ZapA is a bacterial cell division protein that associates with FtsZ. Here it is the target of an antibody Fv.

Target sequence: MRSFNLKILGTEVSFKSEADHDTVERAKTLVEERYETLYSPGMPISKEKLLTFLVLGLADDYLQTAEKLQALEERLQRLTMRVEGCTEDPAAPQE

Starting Fv: VH: QVQLQQSGPGLVKPSQTLSLTCAISGDSISSSGALWNWIRQSPSRGLEWLGRILYLERWFNDYALSVKSRITINPDTSKNQFSLQLNSVTPEDTAVYYCARLEWREDSASIIWGQGTLVTVSS VL: DIQMTQSPSSLSASVGDRVTITCRASQTVDKLLAWYQQKPGKAPKLLIYAASSLQSGVPSRFSGSGSGTDFTLTISSLQPEDFATYYCQQLYDGGTFGQGTKVEIK

Predicted complex (target, then binder):
Amino acid sequence: MRSFNLKILGTEVSFKSEADHDTVERAKTLVEERYETLYSPGMPISKEKLLTFLVLGLADDYLQTAEKLQALEERLQRLTMRVEGCTEDPAAPQE
Amino acid sequence: QVQLQQSGPGLVKPSQTLSLTCAISGDSISSSGALWNWIRQSPSRGLEWLGRILYLERWFNDYALSVKSRITINPDTSKNQFSLQLNSVTPEDTAVYYCARLEWREDSASIIWGQGTLVTVSS
Amino acid sequence: DIQMTQSPSSLSASVGDRVTITCRASQTVDKLLAWYQQKPGKAPKLLIYAASSLQSGVPSRFSGSGSGTDFTLTISSLQPEDFATYYCQQLYDGGTFGQGTKVEIK
């Protein structure tokens, strides 16, 4: 467990994580860059509302990426079974 | 020059659905920073904000709590329009309805109004 | 929803008077507040945005002030064309309007 102290979107946060510093810094950068895409100075929307939109957008991206990863894993498993079928490997997945 | 043109029926019976359309010329409905609003006005209530939509990588909406259970505002990007649907209307929904494009920047602002549509809810 | 309360609901004033209209929010709206002028039969006209920024084309006798929950629209010297109804609108969460302030002659 590592301890982290960050300033992100103008807010101080502290937490513990198994992640390394590079992973946490990349996550911070992603969040801040995404926020700059939504935020326009003088825009008549509260920071709370913009952060809600940011969270929803990141959640949507996560769900889409997870779905694509699962599809890729299934395709790789199918390809592995074809290669191992030539050698009749009983460790190959049933599907 | 951005212009908003409203259309829709001016008379609706109680319990039916009020439907209005706002056509946009001179701008895209997906324009960054634009808030697309429906606002109504009656002598008893004054100006009443009903809701808005905006495009920030995806469509978001905000509805006034007073109508949240009955209102839907939809974009139609292919026709460059947005609509208002208000279900289960009563005579208290009688008002002049406006669509409006609102945009604030750091050093400027604009609001463009539709021409207004008087909608009467009466049996 | 954030409620916006305007005061007064109406007032009578003479040309040249200094007029002050207030708007109070039920919770903070930071500086996300606009003031509008409306004359009968017309859509509202934006006067002030971001609490204190004067809209292009609006006379400098109009000014706005405030932040958080308490806001003021001031007309330093009332002109004949300023007799109208004035509304505030918060944009912090949604876009709630105040109930309006009618400014009448005399």
């Amino acid at each position: 467990m590592r301890s982290f102290n960050l300033k992100i979107l103008g807010t101080e946060v502290s937490f513990k994580s198994e992640a390394d510093h590079d992973t946490v810094e990349r996550a911070k950068t992603l969040v801040e860059e995404r926020y700059e895409t939504l935020y326009s100075p003088g825009m008549p929307i509260s920071k709370e509302k913009l952060l809600t939109f940011l969270v929803l957008g990141l959640a949507d991206d996560y769900l889409q990426t997870a779905e694509k990863l699962q599809a890729l894993e299934e395709r790789l498993q199918r390809l592995t079974m074809r290669v191992e079928g030539c050698t009749e490997d009983p460790a190959a997945p049933q599907e | 020059q951005v212009q908003l043109q409203q259309s829709g029926p001016g008379l609706v019976k109680p319990s039916q659905t009020l439907s209005l359309t706002c056509a946009i010329s001179g701008d895209s409905i997906s324009s960054s920073g634009a808030l697309w609003n429906w606002i109504r006005q009656s002598p008893s209530r004054g100006l009443e904000w009903l809701g808005r939509i905006l495009y920030l990588e995806r469509w978001f909406n905000d509805y006034a709590l007073s109508v949240k259970s009955r209102i839907t505002i939809n974009p139609d990007t292919s026709k460059n329009q947005f609509s208002l649907q208000l279900n289960s209307v009563t005579p208290e929904d009688t008002a002049v309805y406006y669509c409006a494009r609102l945009e604030w920047r750091e050093d400027s602002a604009s609001i463009i109004w539709g021409q207004g549509t008087l909608v009467t809810v009466s049996s | 929803d954030i409620q916006m309360t305007q005061s007064p609901s109406s007032l009578s004033a003479s040309v040249g008077d200094r007029v002050t209209i207030t708007c109070r929010a039920s919770q903070t709206v930071d500086k996300l507040l606009a003031w509008y002028q409306q004359k009968p039969g017309k859509a509202p006209k934006l006067l002030i945005y971001a609490a204190s920024s004067l809209q292009s084309g609006v006379p400098s006798r109009f000014s706005g002030s405030g932040s958080g929950t308490d806001f003021t629209l001031t007309i330093s010297s009332l002109q004949p064309e300023d007799f109208a109804t004035y509304y505030c609108q918060q944009l912090y969460d949604g876009g709630t309007f105040g109930q309006g302030t009618k400014v009448e002659i005399k």

The site on ZapA combines a loop, Ser40 to Ser46, with the helical surface on either side. The loop includes Pro41, Met43, Pro44 and Ile45. The helices present hydrophobic Leu38 and Phe53, basic Arg34 and Lys49, and acidic Asp60 and Asp61.

Antibody residues are labelled heavy or light and numbered sequentially along each chain. All structures and binding outcomes here are computed predictions, with none measured. Each trial modifies the reference, meaning the best design so far, and is compared with it.

Trial 1, heavy p.Phe60Leu/p.Glu106Arg, is predicted to bind worse than the starting design. Heavy Leu60 still meets ZapA Phe53, but heavy Leu54 loses touch with that ring. Heavy Arg106 keeps the backbone hydrogen bond to ZapA Pro41 without the packing that glutamate adds. Either substitution could be responsible, and neither is kept.

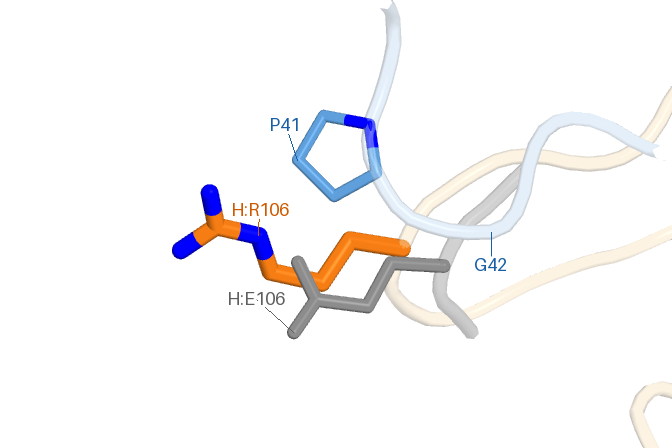
Heavy p.Glu106Arg beside ZapA Pro41 and Gly42, with the old side chain gray, the new one orange and target residues blue. Each close-up shows one of several predicted models, with close polar atoms joined by dashes; only those that persist from model to model count as bonds in the text.

In trial 2, heavy p.Arg52Phe/p.Trp104Lys comes out behind in the prediction. In the reference, heavy Arg52 only grazes ZapA Pro44 and Ile45, while heavy Trp104 rests against Pro44. The variant cannot be placed reliably, so its contacts are unknown. A charged lysine may be a poor partner for the nonpolar proline ring, though its effect is not isolated.

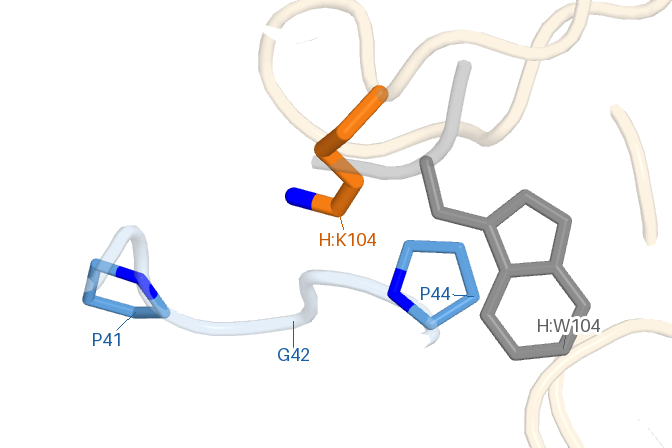
Heavy p.Trp104Lys, laid onto the reference pose, with ZapA Pro41, Gly42 and Pro44.

Trial 3 brings heavy p.Leu56Trp/p.Phe60Val, and predicted binding is weaker. Tryptophan gives up leucine's contact with ZapA Met43, reaches Leu38 and Leu50, and stays against Phe53. Valine also touches Phe53, but heavy Leu54 again loses it. As in trial 1, that loss accompanies a smaller residue at heavy 60, hinting that phenylalanine helps organize this hydrophobic cluster.

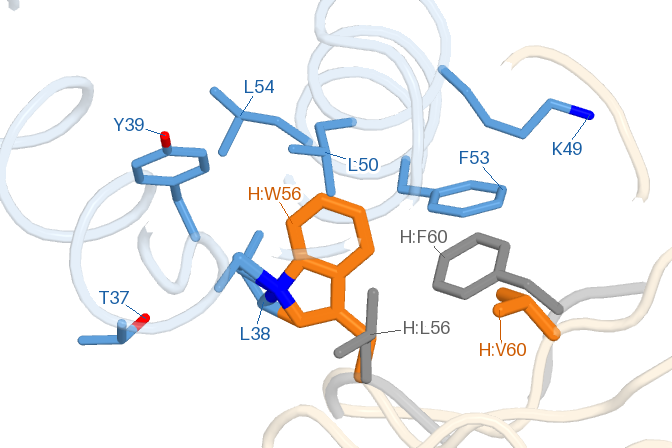
Heavy p.Leu56Trp/p.Phe60Val among ZapA residues including Leu38, Leu50 and Phe53.

The single substitution of trial 4, heavy p.Trp104Leu, is disfavored by the calculation. Leucine still lies against ZapA Pro44, while heavy Arg52 gains a hydrogen bond to that proline's backbone and heavy Leu54 reaches Ile45. However, light Leu32 loses Ile45, and light Tyr92 loses a hydrogen bond to Ser46. The shorter, branched side chain seems to alter how the ZapA loop sits between the chains.

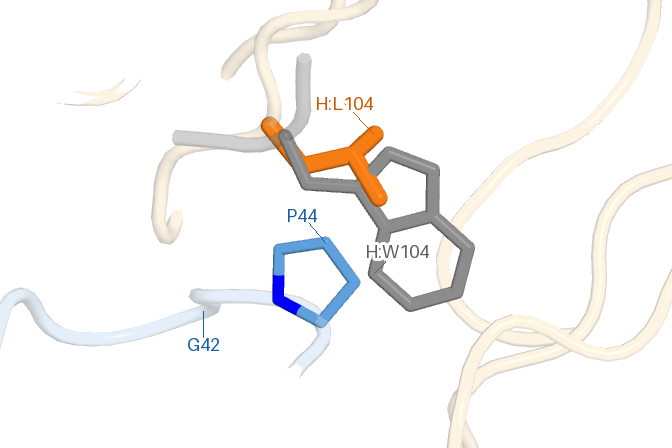
Heavy p.Trp104Leu next to ZapA Gly42 and Pro44.

With light p.Ser52Thr in trial 5, predicted binding is essentially unchanged. Neither residue makes a lasting contact with ZapA, so the extra methyl group has little to act on. Small shifts elsewhere, with heavy Glu57 settling against ZapA Arg34 and heavy Leu56 leaving Met43, bring no net benefit.

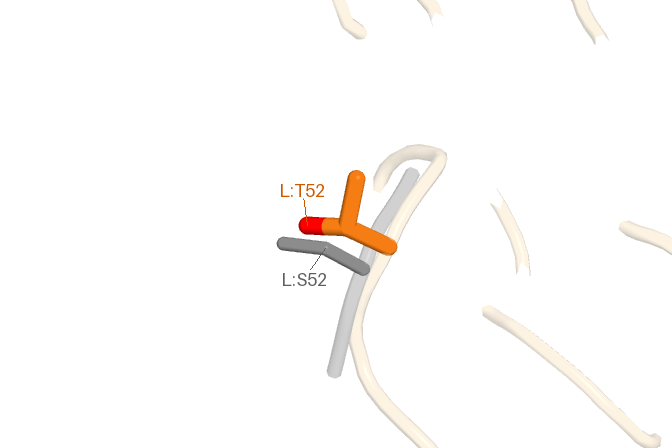
Light p.Ser52Thr, with no ZapA residue near enough to draw.

Trial 6, heavy p.Trp104Met, comes out level in the prediction, so tryptophan stays. Methionine covers ZapA Pro44 and heavy Arg52 bonds to the proline's backbone, while light Leu32 loses Pro44 and Ile45. Unlike the leucine variant, this one preserves light Tyr92's hydrogen bonding to Ser46. An aromatic ring thus appears dispensable here if the replacement is long, flexible and nonpolar.

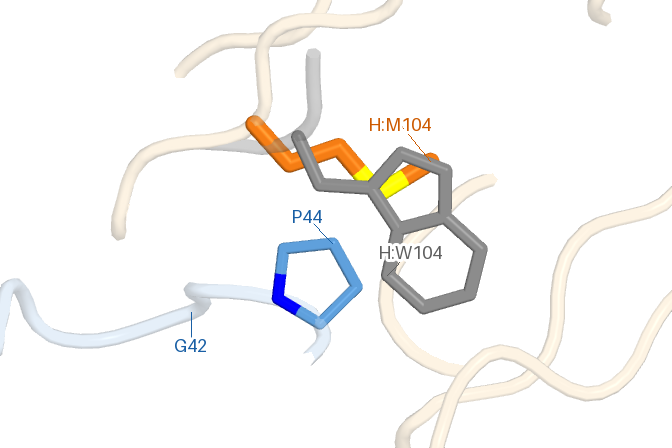
Heavy p.Trp104Met next to ZapA Gly42 and Pro44.

In trial 7, heavy p.Leu56Phe/light p.Leu91Lys is predicted to bind far worse. The reference has heavy Leu56 against ZapA Met43 and Phe53, and light Leu91 against Pro44. No trustworthy pose emerges for the variant. Crowding at heavy 56 and a charge beside the proline are both plausible causes.

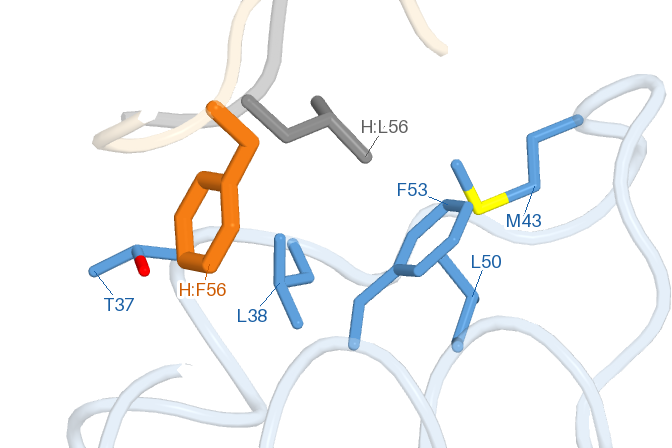
Heavy p.Leu56Phe among ZapA Thr37, Leu38, Met43, Leu50 and Phe53.

Trial 8, heavy p.Leu35Phe/p.Leu56Gly, is predicted to bind better and becomes the reference. Where heavy Leu35 reaches only ZapA Pro44, phenylalanine spans Met43, Pro44 and Ile45. Glycine surrenders the old contacts with Met43 and Phe53 and just brushes Thr37 and Leu38. Meanwhile, heavy Phe60 gains ZapA Leu38, and heavy Arg58 settles against ZapA Asp60. A broad ring on the loop and less bulk by the helix may both help, but their shares cannot be separated.

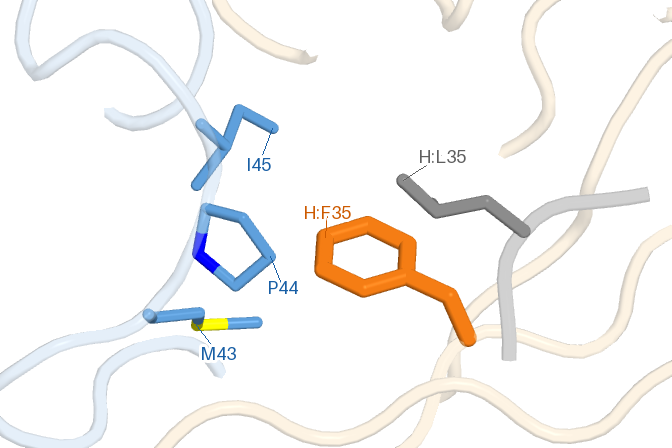
Heavy p.Leu35Phe with ZapA Met43, Pro44 and Ile45.

Heavy p.Arg58Lys, in trial 9, is favored by the calculation and is carried forward. Both side chains lie along ZapA Gly57 and Asp60 and form salt bridges with Asp60 and Asp61. A positive charge suits this acidic patch, but the unchanged contacts do not explain the preference for lysine.

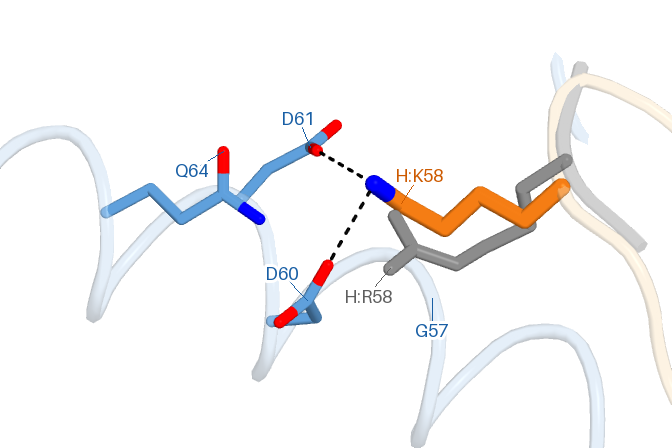
Heavy p.Arg58Lys facing ZapA Gly57, Asp60, Asp61 and Gln64.

For trial 10, heavy p.Arg52Tyr/light p.Asp93Glu, predicted binding is stronger, and both substitutions enter the reference. Arginine only skims ZapA Pro44 and Ile45, whereas tyrosine sets an aromatic ring against Phe53. Glutamate keeps aspartate's salt bridge to ZapA Lys49 and, being one carbon longer, also lies along that side chain. Heavy Leu54 picks up Met43, and the backbone of heavy Gly56 hydrogen-bonds to Thr37. The gain belongs to the pair, since neither is tested alone.

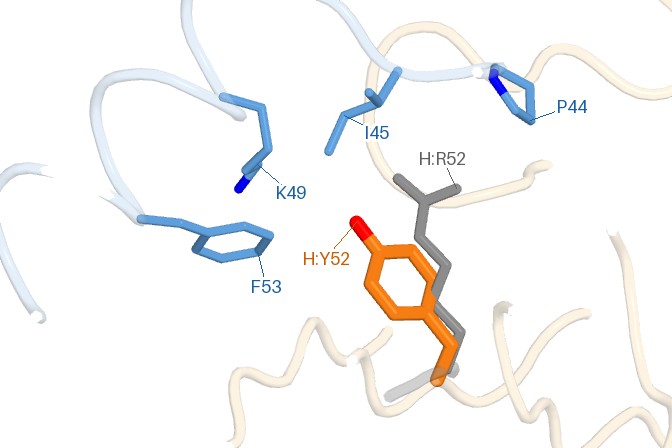
Heavy p.Arg52Tyr among ZapA Pro44, Ile45, Lys49 and Phe53.

Trial 11, heavy p.Ser32Gln/light p.Leu91Phe, is predicted to bind about as well as the reference and is not adopted. Serine scarcely reaches ZapA Thr37, while the longer glutamine hydrogen-bonds to the backbone of Glu36 and Tyr39. Light Phe91 keeps leucine's contact with Pro44. Around it, heavy Leu102 gains Pro44, light Leu32 trades Pro44 for Ser46, and light Tyr92 loses its backbone-to-backbone bond with Ser46. Gains and losses may cancel.

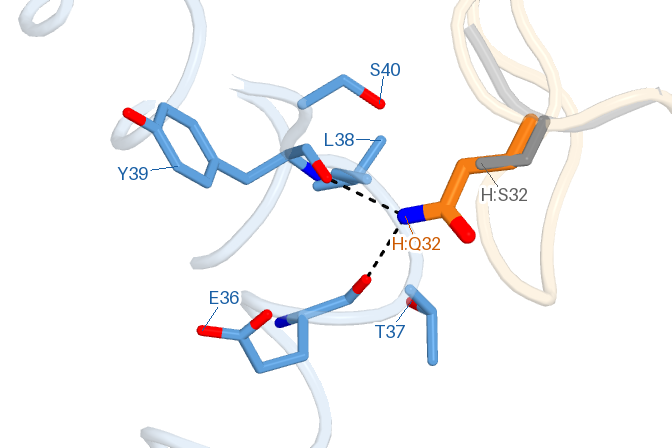
Heavy p.Ser32Gln beside ZapA Glu36 through Ser40.

Trial 12 takes heavy p.Ser32Gln alone, and the calculation again finds little difference, so serine stays. The bonds to ZapA Glu36 and Tyr39 reappear, and heavy Lys58 now sits near the like-charged ZapA Arg34. That repulsion may offset them, or the new bonds may simply replace equally good ones to water.

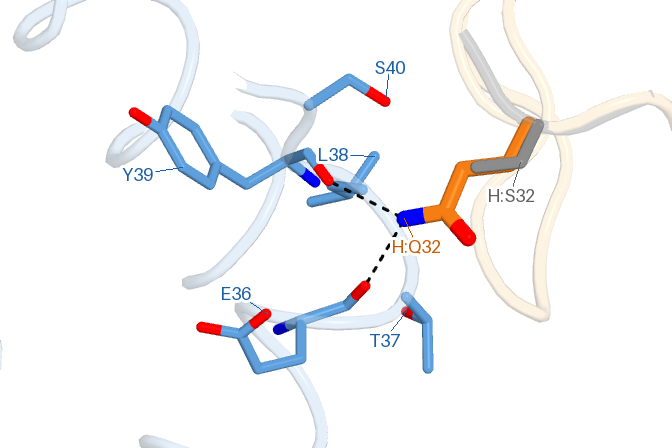
Heavy p.Ser32Gln as a single substitution, with ZapA Glu36 through Ser40.

Heavy p.Tyr52Leu/p.Phe60Leu comes out far behind in the prediction in trial 13. Both original rings bear on ZapA Phe53, and heavy Phe60 also covers ZapA Leu38 and Gly57. With two leucines, no dependable pose is found. This suggests that the patch needs aromatic size or shape from at least one of these positions, beyond simple hydrophobicity.

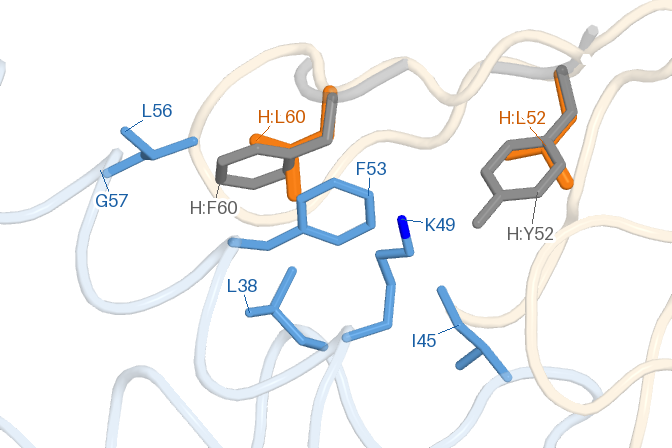
Heavy p.Tyr52Leu/p.Phe60Leu among ZapA residues including Leu38, Phe53 and Gly57.

In trial 14, heavy p.Phe60Trp/light p.Leu91Tyr is strongly disfavored by the calculation. It enlarges the residue lying over ZapA Leu38, Phe53 and Gly57 as well as one beside Pro44, and the variant's placement is too uncertain to read contacts from. Either space may be too tight for its new ring.

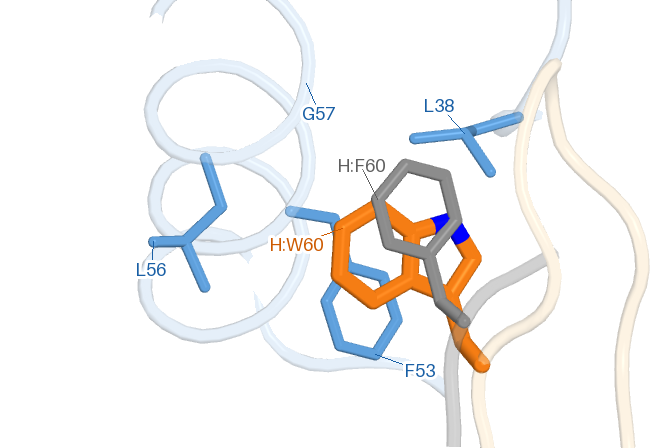
Heavy p.Phe60Trp with ZapA Leu38, Phe53, Leu56 and Gly57.

Trial 15 combines heavy p.Glu106Trp/light p.Leu91Phe, and predicted binding is much weaker. Tryptophan, like arginine earlier, retains the backbone bond to ZapA Pro41 but loses glutamate's packing there. Light Phe91 stays on Pro44, and once more heavy Leu102 gains that proline, light Leu32 loses it, and light Tyr92 loses its main-chain bond to Ser46. The grip on the loop thus appears to loosen in two places.

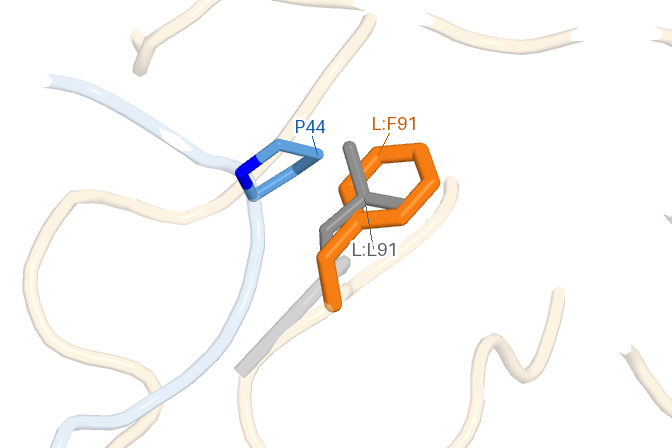
Light p.Leu91Phe against ZapA Pro44.

The pair in trial 16, heavy p.Phe35Ser/light p.Glu93Ser, is predicted to bind far worse. Heavy Ser35 holds none of phenylalanine's contacts with ZapA Met43, Pro44 and Ile45, and light Ser93 offers Lys49 only a neutral hydrogen bond in place of a salt bridge. Light Leu32 and heavy Glu106 also lose packing against the loop. New loop contacts from heavy Tyr52 and Trp104 apparently cannot replace both the hydrophobic cover and the charge pair.

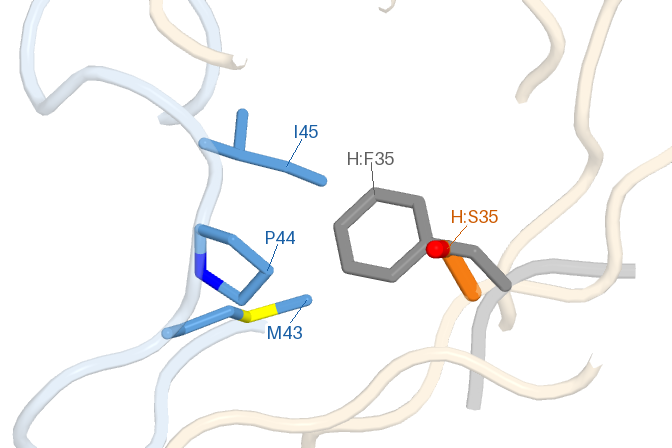
Heavy p.Phe35Ser with ZapA Met43, Pro44 and Ile45.

Trial 17 isolates light p.Leu91Phe, which comes out behind in the prediction. The ring touches ZapA Pro44 and heavy Leu102 joins it, but light Leu32's hold on Pro44 and light Tyr92's main-chain bond to Ser46 are lost. These shifts recur in every variant with this substitution, suggesting that the ring displaces its neighbors. By comparison, heavy Gln32 seems to offset the cost in trial 11 despite being neutral alone, while heavy Trp106 seems to deepen it in trial 15.

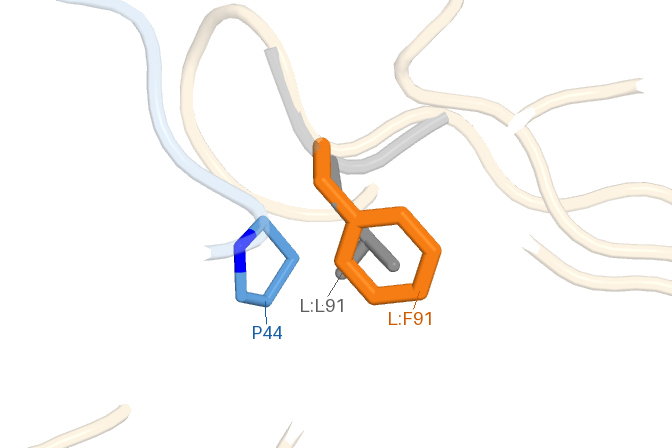
Light p.Leu91Phe as a single substitution, beside ZapA Pro44.

In trial 18, heavy p.Trp104Phe/light p.Glu93Leu is predicted to bind worse. Phenylalanine maintains the contact with ZapA Pro44. Leucine lies along Lys49 as glutamate does but cannot pair with its charge, and heavy Gly56 loses its hydrogen bond to Thr37. The missing salt bridge is a likely contributor, although the smaller ring may matter too.

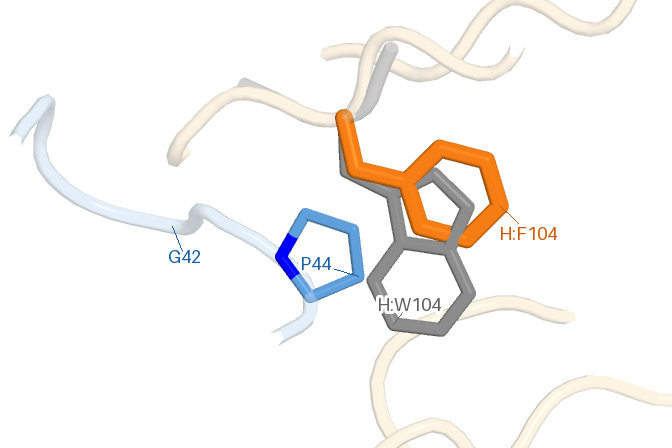
Heavy p.Trp104Phe next to ZapA Gly42 and Pro44.

The best design overall is the reference set in trial 10, carrying heavy p.Leu35Phe/p.Arg52Tyr/p.Leu56Gly/p.Arg58Lys and light p.Asp93Glu. It is predicted to bind far better than the starting Fv, with a confidently modelled interface.

Final Fv: VH: QVQLQQSGPGLVKPSQTLSLTCAISGDSISSSGAFWNWIRQSPSRGLEWLGYILYGEKWFNDYALSVKSRITINPDTSKNQFSLQLNSVTPEDTAVYYCARLEWREDSASIIWGQGTLVTVSS VL: DIQMTQSPSSLSASVGDRVTITCRASQTVDKLLAWYQQKPGKAPKLLIYAASSLQSGVPSRFSGSGSGTDFTLTISSLQPEDFATYYCQQLYEGGTFGQGTKVEIK

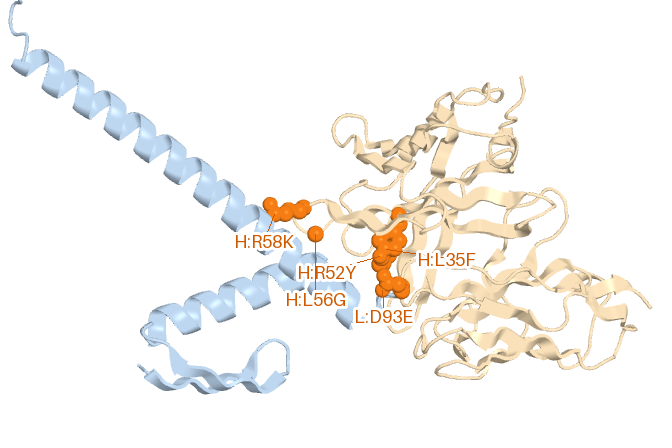
The final complex, with ZapA pale blue, the Fv pale orange and side chains that differ from the start as orange spheres.

The predictions favor a binder that closely covers two hydrophobic areas of ZapA. On the loop around Pro44, they favor phenylalanine at heavy 35, tryptophan or methionine at heavy 104, and leucine at light 91, supported by light Leu32. Backbone hydrogen bonds from heavy Glu106 to ZapA Pro41 and from light Tyr92 to Ser46 flank this cluster. Around ZapA Phe53, the favored arrangement is aromatic heavy Tyr52 and Phe60 with heavy Leu54, plus glycine at heavy 56, whose backbone meets ZapA Thr37.

Around these areas, the favored design matches the target's charges: heavy Lys58 with ZapA Asp60 and Asp61, heavy Glu57 with Arg34, and light Glu93 and heavy Asp62 with Lys49.

The calculation disfavors leucine at heavy 104 and phenylalanine alone at light 91. Paired substitutions also argue, less directly, against lysine beside ZapA Pro44, large rings at heavy 56, resizing heavy Phe60, shrinking heavy Phe35, replacing heavy Glu106 with a larger residue, and removing the negative charge at light 93.